The surface this binder covers is a sheet of strands rich in methionine, with acidic patches at its rim. It belongs to a DUF3224 domain-containing protein from Sphingomonadales, and the binder is a helical miniprotein of 63 residues. All structures and binding outcomes here come from computation rather than measurement.

Target sequence: MQTASGDFEVEMKPVSGEGEDPARMSIGKTFTGDLTGTSTGQMMMGGTEETGARVYVALETITGSLGGKDGSFIAAHRGTMSPKGQELSIIIVPDSGTGALAGITGTMEIDNVDGAHSYTVTYNLPE

Starting binder: RRNREKVTEEDLEEFAERLRRRYGDELAEIAEEVFEEYKDDPDFTLEDFKNYVWAEYIKRNFL

A model of the two together, with the target as the first chain:
């Protein structure tokens, strides 16, 4: 099991289609550090106003170099928020790896400190 | 097709105050920023307002 860390920048825009539905947003990221590359994807969000519960889910395809290995993989997000707290889970979708990242499995953690977005990927590759 | 009312300053105050009470200052401040940015957009609805506020919070703190 290996770890990779670094920072990223994220851009986000409403998704076209029905046009005025802001419940889906497109995502683009630029990663630096042990993972160097970009991603594209979308999130969908919702919640219950009366209770303050919120959730988002997202899929993004990350393309680049991870620990010196070139390829791509899909990350799936689920984030929950309420007045009592928040939780984030990001997994690498099994069998989504390509190139030198074929067979990758793992998770990603994200931290936001002083406006800086950082990540830690914890992963395995077949030998 | 539109089935929504225009966002007012009263809507902003109510939503921002609730966000501040429930979650804290950051979400309330984001609500003020989103309102200022979109208040003159004729297609900007209350649903858009709330969703954009949460989308920005998620962008800053998650994604």

The binder's third helix lies across the sheet, setting Trp54, Ala55, Ile58 and Phe62 among target Met25, Met43, Met45, Tyr56 and Met81. Its first helix reaches target Glu49 and Pro83. Each candidate carries mutations in the parent, the best binder so far. Residues belong to the binder unless introduced as the target's.

## Candidate 1: W54I, F62L

In the W54I and F62L variant, predicted binding is about as strong as in the parent, which stays. Both smaller side chains lose target Met81, but Ile54 still meets target Arg54, and Leu62 keeps target Tyr56 and Gln86. Neither aromatic ring appears essential.

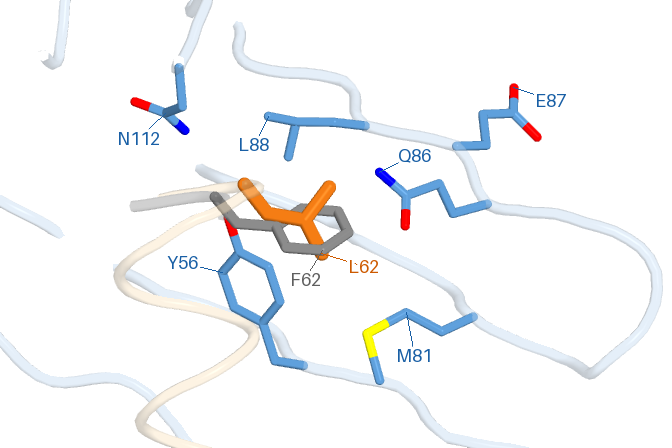
F62L, old side chain gray and new orange, with target Tyr56, Met81 and Leu88 in blue. These views use one predicted model apiece and draw its polar contacts as dashes; the text follows the consensus of the predictions, so the two can differ.

## Candidate 2: R18S, L63F

For predicted binding, R18S with L63F is neutral, and neither is kept. Ser18 gives up a salt bridge to target Glu49, while Phe63 extends to target Met12, Met43 and His77. The extra packing may offset the lost charge pair.

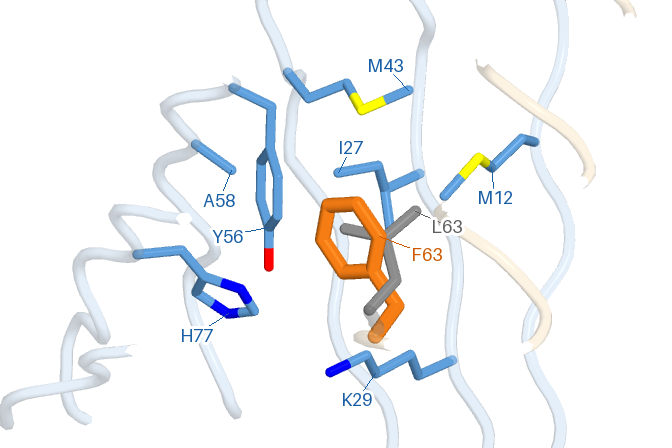
L63F beside target Met12, Tyr56 and His77.

## Candidate 3: K50R, N51F, A55V

Basically, K50R, N51F and A55V leave computed binding where it is, so the parent stands. Phe51 adds target Ala23 and Met25, and Val55 trades target Met45 for Met12. Arg50, though still positive, loses the salt bridge to target Glu49: conserving a charge need not conserve its contact.

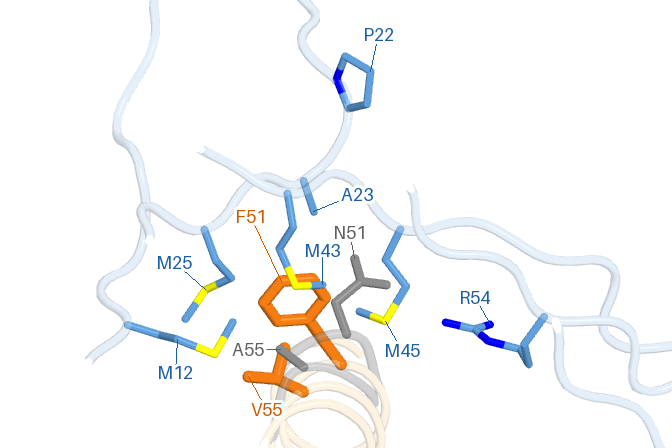
N51F and A55V near target Ala23, Met25 and Met45.

## Candidate 4: I58M, R60L, L63E

With I58M, R60L and L63E, modelled binding is far weaker, and the set is dropped. In the parent, Ile58 sits among target methionines, the Arg60 backbone bonds to target Asn112, and Leu63 touches target Ile27 and Tyr56. The variant cannot be placed reliably, so no new contacts reveal the cause.

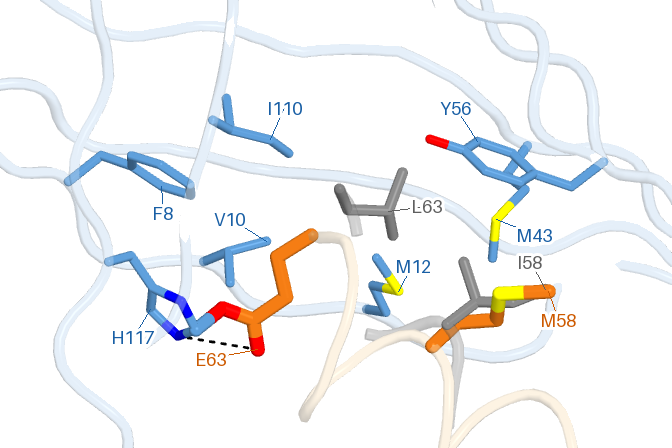
L63E and I58M with target Met12, Met43 and Tyr56.

## Candidate 5: R22S, W54Y

R22S with W54Y is predicted to be neutral, leaving the parent unchanged. Ser22 loses hydrogen bonds to the backbone of target Glu49 and Glu50, and Tyr54 holds target Arg54 but not Met81. Those backbone bonds seem dispensable here.

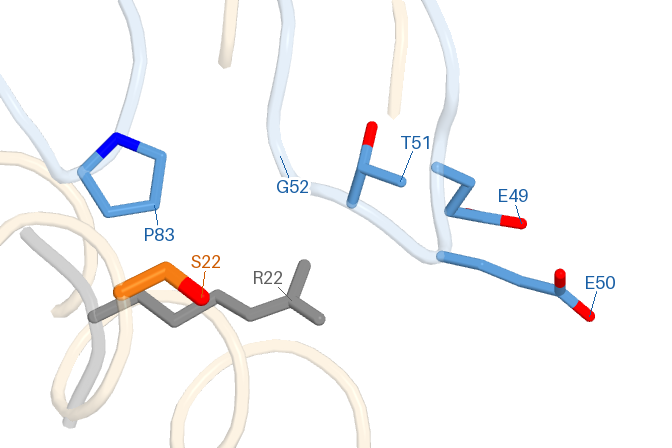
R22S near target Glu49, Glu50 and Pro83.

## Candidate 6: K59W, F62R

K59W and F62R push predicted binding downward and are discarded. Trp59 keeps target Val10 and Met12. Arg62 gains a hydrogen bond to target Gln86 but leaves Met81 and Leu88. A charge in this greasy patch is a plausible cost, although the two mutations are not separated.

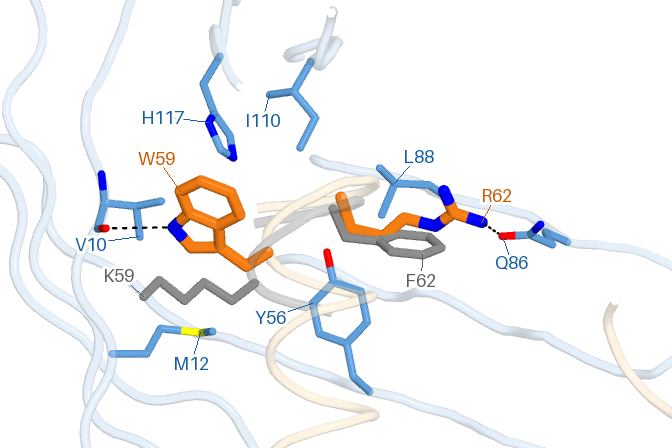
F62R and K59W with target Val10, Tyr56 and Gln86.

## Candidate 7: R22H, N51L

The R22H and N51L variant is expected to bind more weakly than the parent, which remains. His22 loses the bonds to target Glu49 and Glu50, while Leu51 adds target Ala23. Ser22 loses those bonds too, and Phe51 is also nonpolar, both in neutral candidates, so the contacts do not explain this decline.

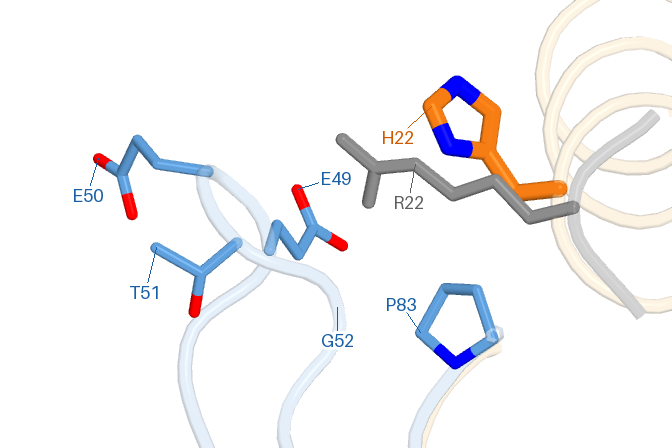
R22H beside target Glu49, Glu50 and Pro83.

## Candidate 8: W54D, E56K, Y57H

For computed binding, W54D, E56K and Y57H are detrimental, and none is kept. Asp54 replaces broad packing with a salt bridge to target Arg54, and His57 hydrogen-bonds to that arginine instead of target Gln86. Position 56 only grazes target Met12 either way. The polar gains may not repay the loss of nonpolar bulk at 54.

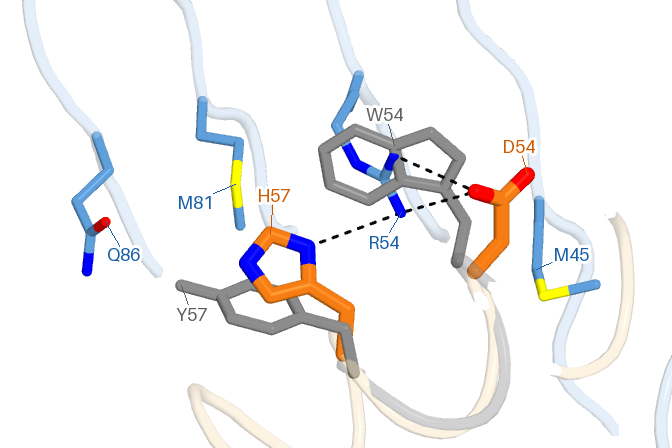
Y57H and W54D around target Arg54 and Met81.

## Candidate 9: Y52L, A55D, I58T

Y52L, A55D and I58T drive modelled binding sharply downward and are rejected. Leu52 lets go of target Pro14, Thr58 loses target Met45 and Met81, and Asp55 lies against target Met12 and Met25. Burying polar groups among methionines probably strips away their water without supplying good partners.

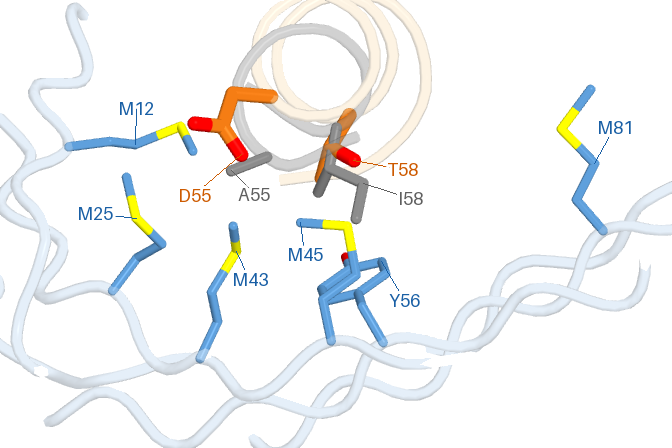
I58T and A55D among target Met12, Met25 and Met43.

## Candidate 10: R2K, R4D, K50I

With R2K, R4D and K50I, predicted binding roughly matches the parent's, so nothing changes. Positions 2 and 4 make no lasting contact before or after. Ile50 forfeits the salt bridge to target Glu49, which again looks optional.

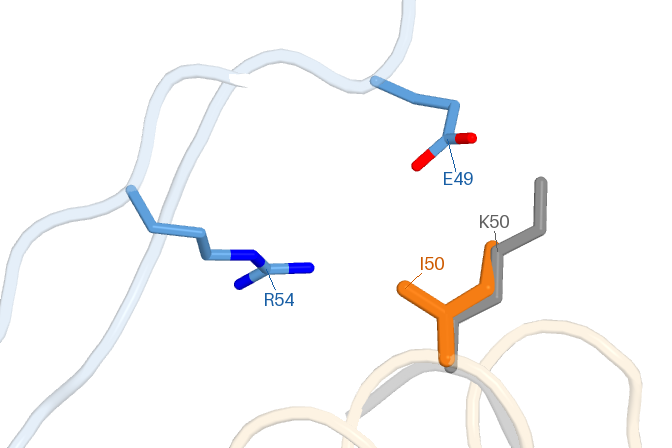
K50I near target Glu49 and Arg54.

## Candidate 11: A55I, F62M

For predicted binding, A55I with F62M is beneficial, and this candidate becomes the parent. Ile55 reaches target Met12 as well as Met25 and Met45. Met62 retains the ring's partners, target Tyr56, Met81, Gln86 and Leu88. Added bulk at 55 or a more pliable fit at 62 could be responsible.

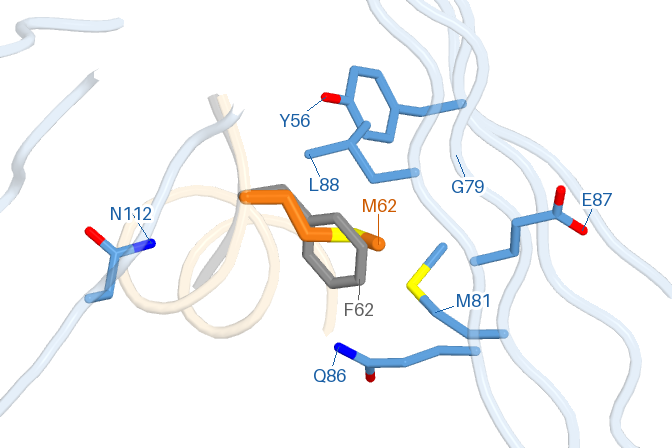
F62M among target Tyr56, Met81 and Leu88.

## Candidate 12: I55T, L63W

I55T and L63W send computed binding far downward and are dropped. The parent's Ile55 and Leu63 both lean on target Met12, whereas the variant has no trustworthy placement. A hydroxyl among methionines or an oversized terminal ring might be at fault.

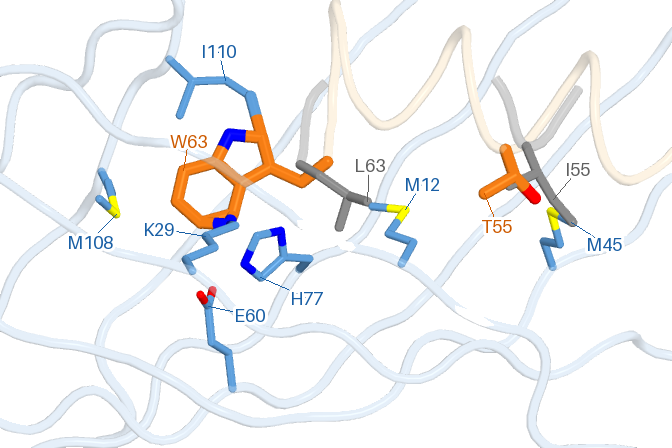
L63W and I55T with target Met12, Lys29 and Met45.

## Candidate 13: Y57R, I58L, L63S

In the Y57R, I58L and L63S variant, predicted binding is much weaker, and the parent stays. The replaced side chains cover target Met81, Met43 and Tyr56, but where their successors sit is uncertain. All three substitutions of Ile58 accompany large losses, suggesting that its shape matters, though none is tested alone.

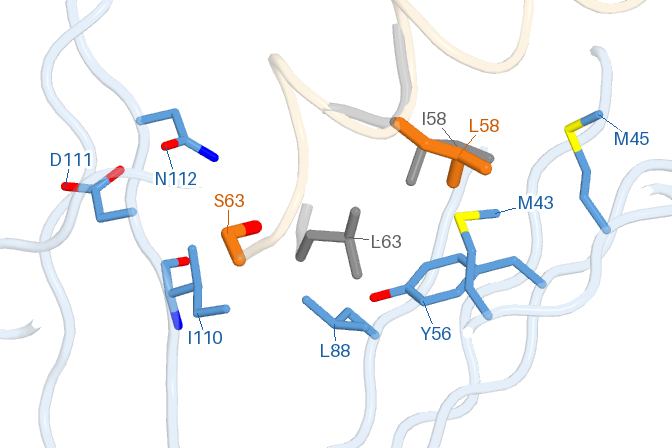
L63S and I58L, laid onto the parent's pose, near target Met43, Tyr56 and Leu88.

## Candidate 14: R22Q, D43K, E47L

R22Q, D43K and E47L together benefit modelled binding, and all pass into the new parent. Gln22 preserves the bonds to the backbone of target Glu49 and Glu50, and position 43 remains off the interface. Where Glu47 only brushes target Gly19, Leu47 rests along target Gly19, Glu20 and Asp21. Better packing and less negative charge near this acidic loop may both help.

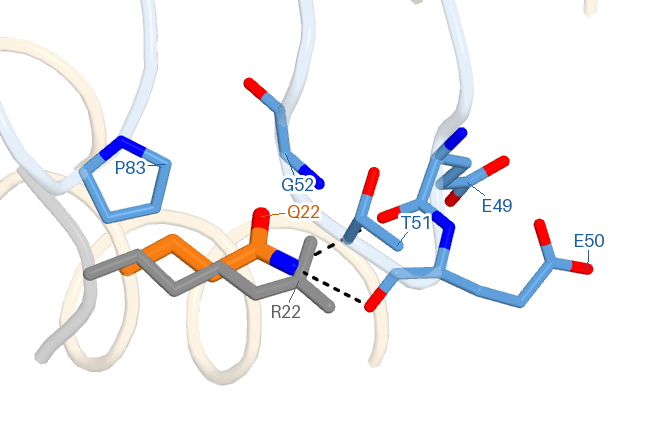
R22Q beside target Glu49, Glu50 and Pro83.

## Candidate 15: I55K, M62Y

Basically, I55K and M62Y move predicted binding nowhere, and the parent is retained. Lys55 keeps target Met12 and Met25 but loses Met45, while Tyr62 still covers target Tyr56, Met81 and Leu88. Lysine's long hydrocarbon stem can presumably stand in for a nonpolar side chain, as short aspartate cannot.

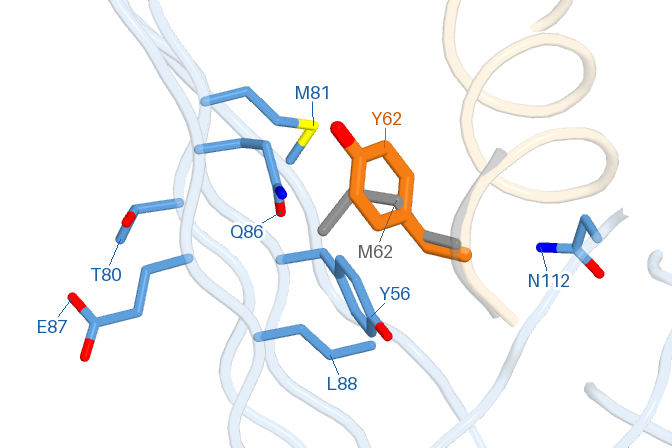
M62Y among target Tyr56, Met81 and Gln86.

## Candidate 16: R4V, F15L

With R4V and F15L, computed binding is weaker than in the parent, so both are discarded. Val4 loses a hydrogen bond to the backbone of target Gly19, and Leu15 loses touch with target Glu49. Both contacts arise with candidate 14, which may explain why replacing Arg4 is tolerated in candidate 10.

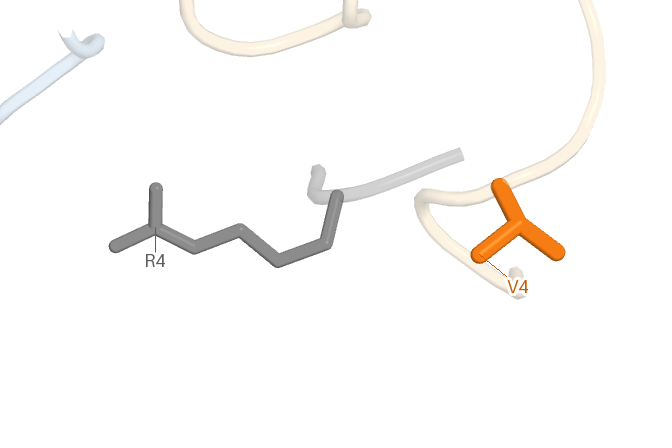
R4V, with the parent laid onto the new pose and no target residue near enough to draw.

## Candidate 17: I55A, L63D

For predicted binding, I55A with L63D is beneficial, making this the parent. Ala55, the starting residue, now touches only target Met25. Asp63 exchanges most of leucine's nonpolar contacts for a salt bridge to target Lys29 and hydrogen bonds to target Tyr56 and His77. These partners plausibly outweigh repulsion from nearby target Glu60, although the gain belongs to the pair of mutations.

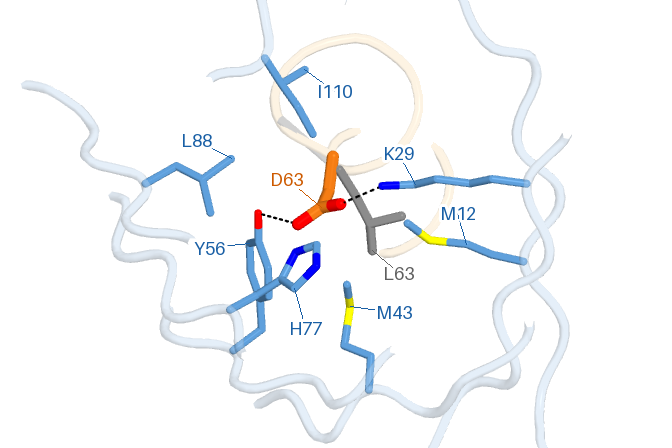
L63D with target Lys29, Tyr56 and His77.

## Candidate 18: Y23L, R60G, D63T

Y23L, R60G and D63T push expected binding downward and are not kept. Leu23 loses hydrogen bonds to the backbone of target Gly52 and Ser82. Thr63 keeps the backbone bond to target Lys29 but loses aspartate's polar network. Position 60 hardly meets the target either way, though glycine may loosen the helix. Any of these could contribute.

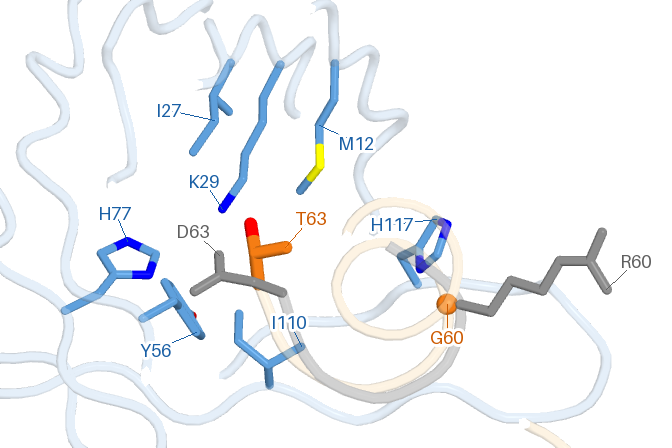
D63T and R60G near target Lys29, His77 and His117.

## What the target wants

The best design is candidate 17, predicted to bind far better than the start. It carries R22Q, D43K, E47L, F62M and L63D.

Final binder: RRNREKVTEEDLEEFAERLRRQYGDELAEIAEEVFEEYKDDPKFTLLDFKNYVWAEYIKRNMD

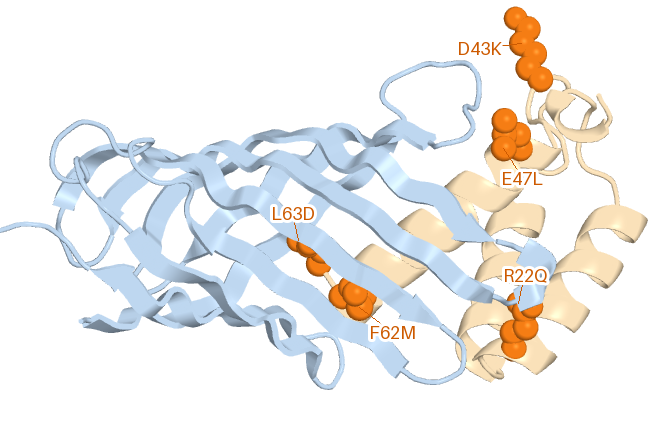
The final complex, target pale blue and binder pale orange, with side chains that differ from the start as orange spheres.

The predictions favor a largely nonpolar helix face over the target's methionines, with isoleucine at 58, a large hydrophobic residue at 54, tyrosine at 57, and methionine or a similar uncharged side chain at 62. Alanine suffices at 55. At the rim, they favor aspartate at 63 facing target Lys29, Tyr56 and His77, leucine at 47 along the acidic loop, and Phe15 against target Glu49. Arg4, Gln22 and Tyr23 supply hydrogen bonds to the target's backbone, while salt bridges to target Glu49 appear optional.

The predictions disfavor replacing Ile58, putting short polar or acidic side chains at 54 or 55, and placing arginine at 62. Because every candidate combines mutations, each of these preferences is an inference.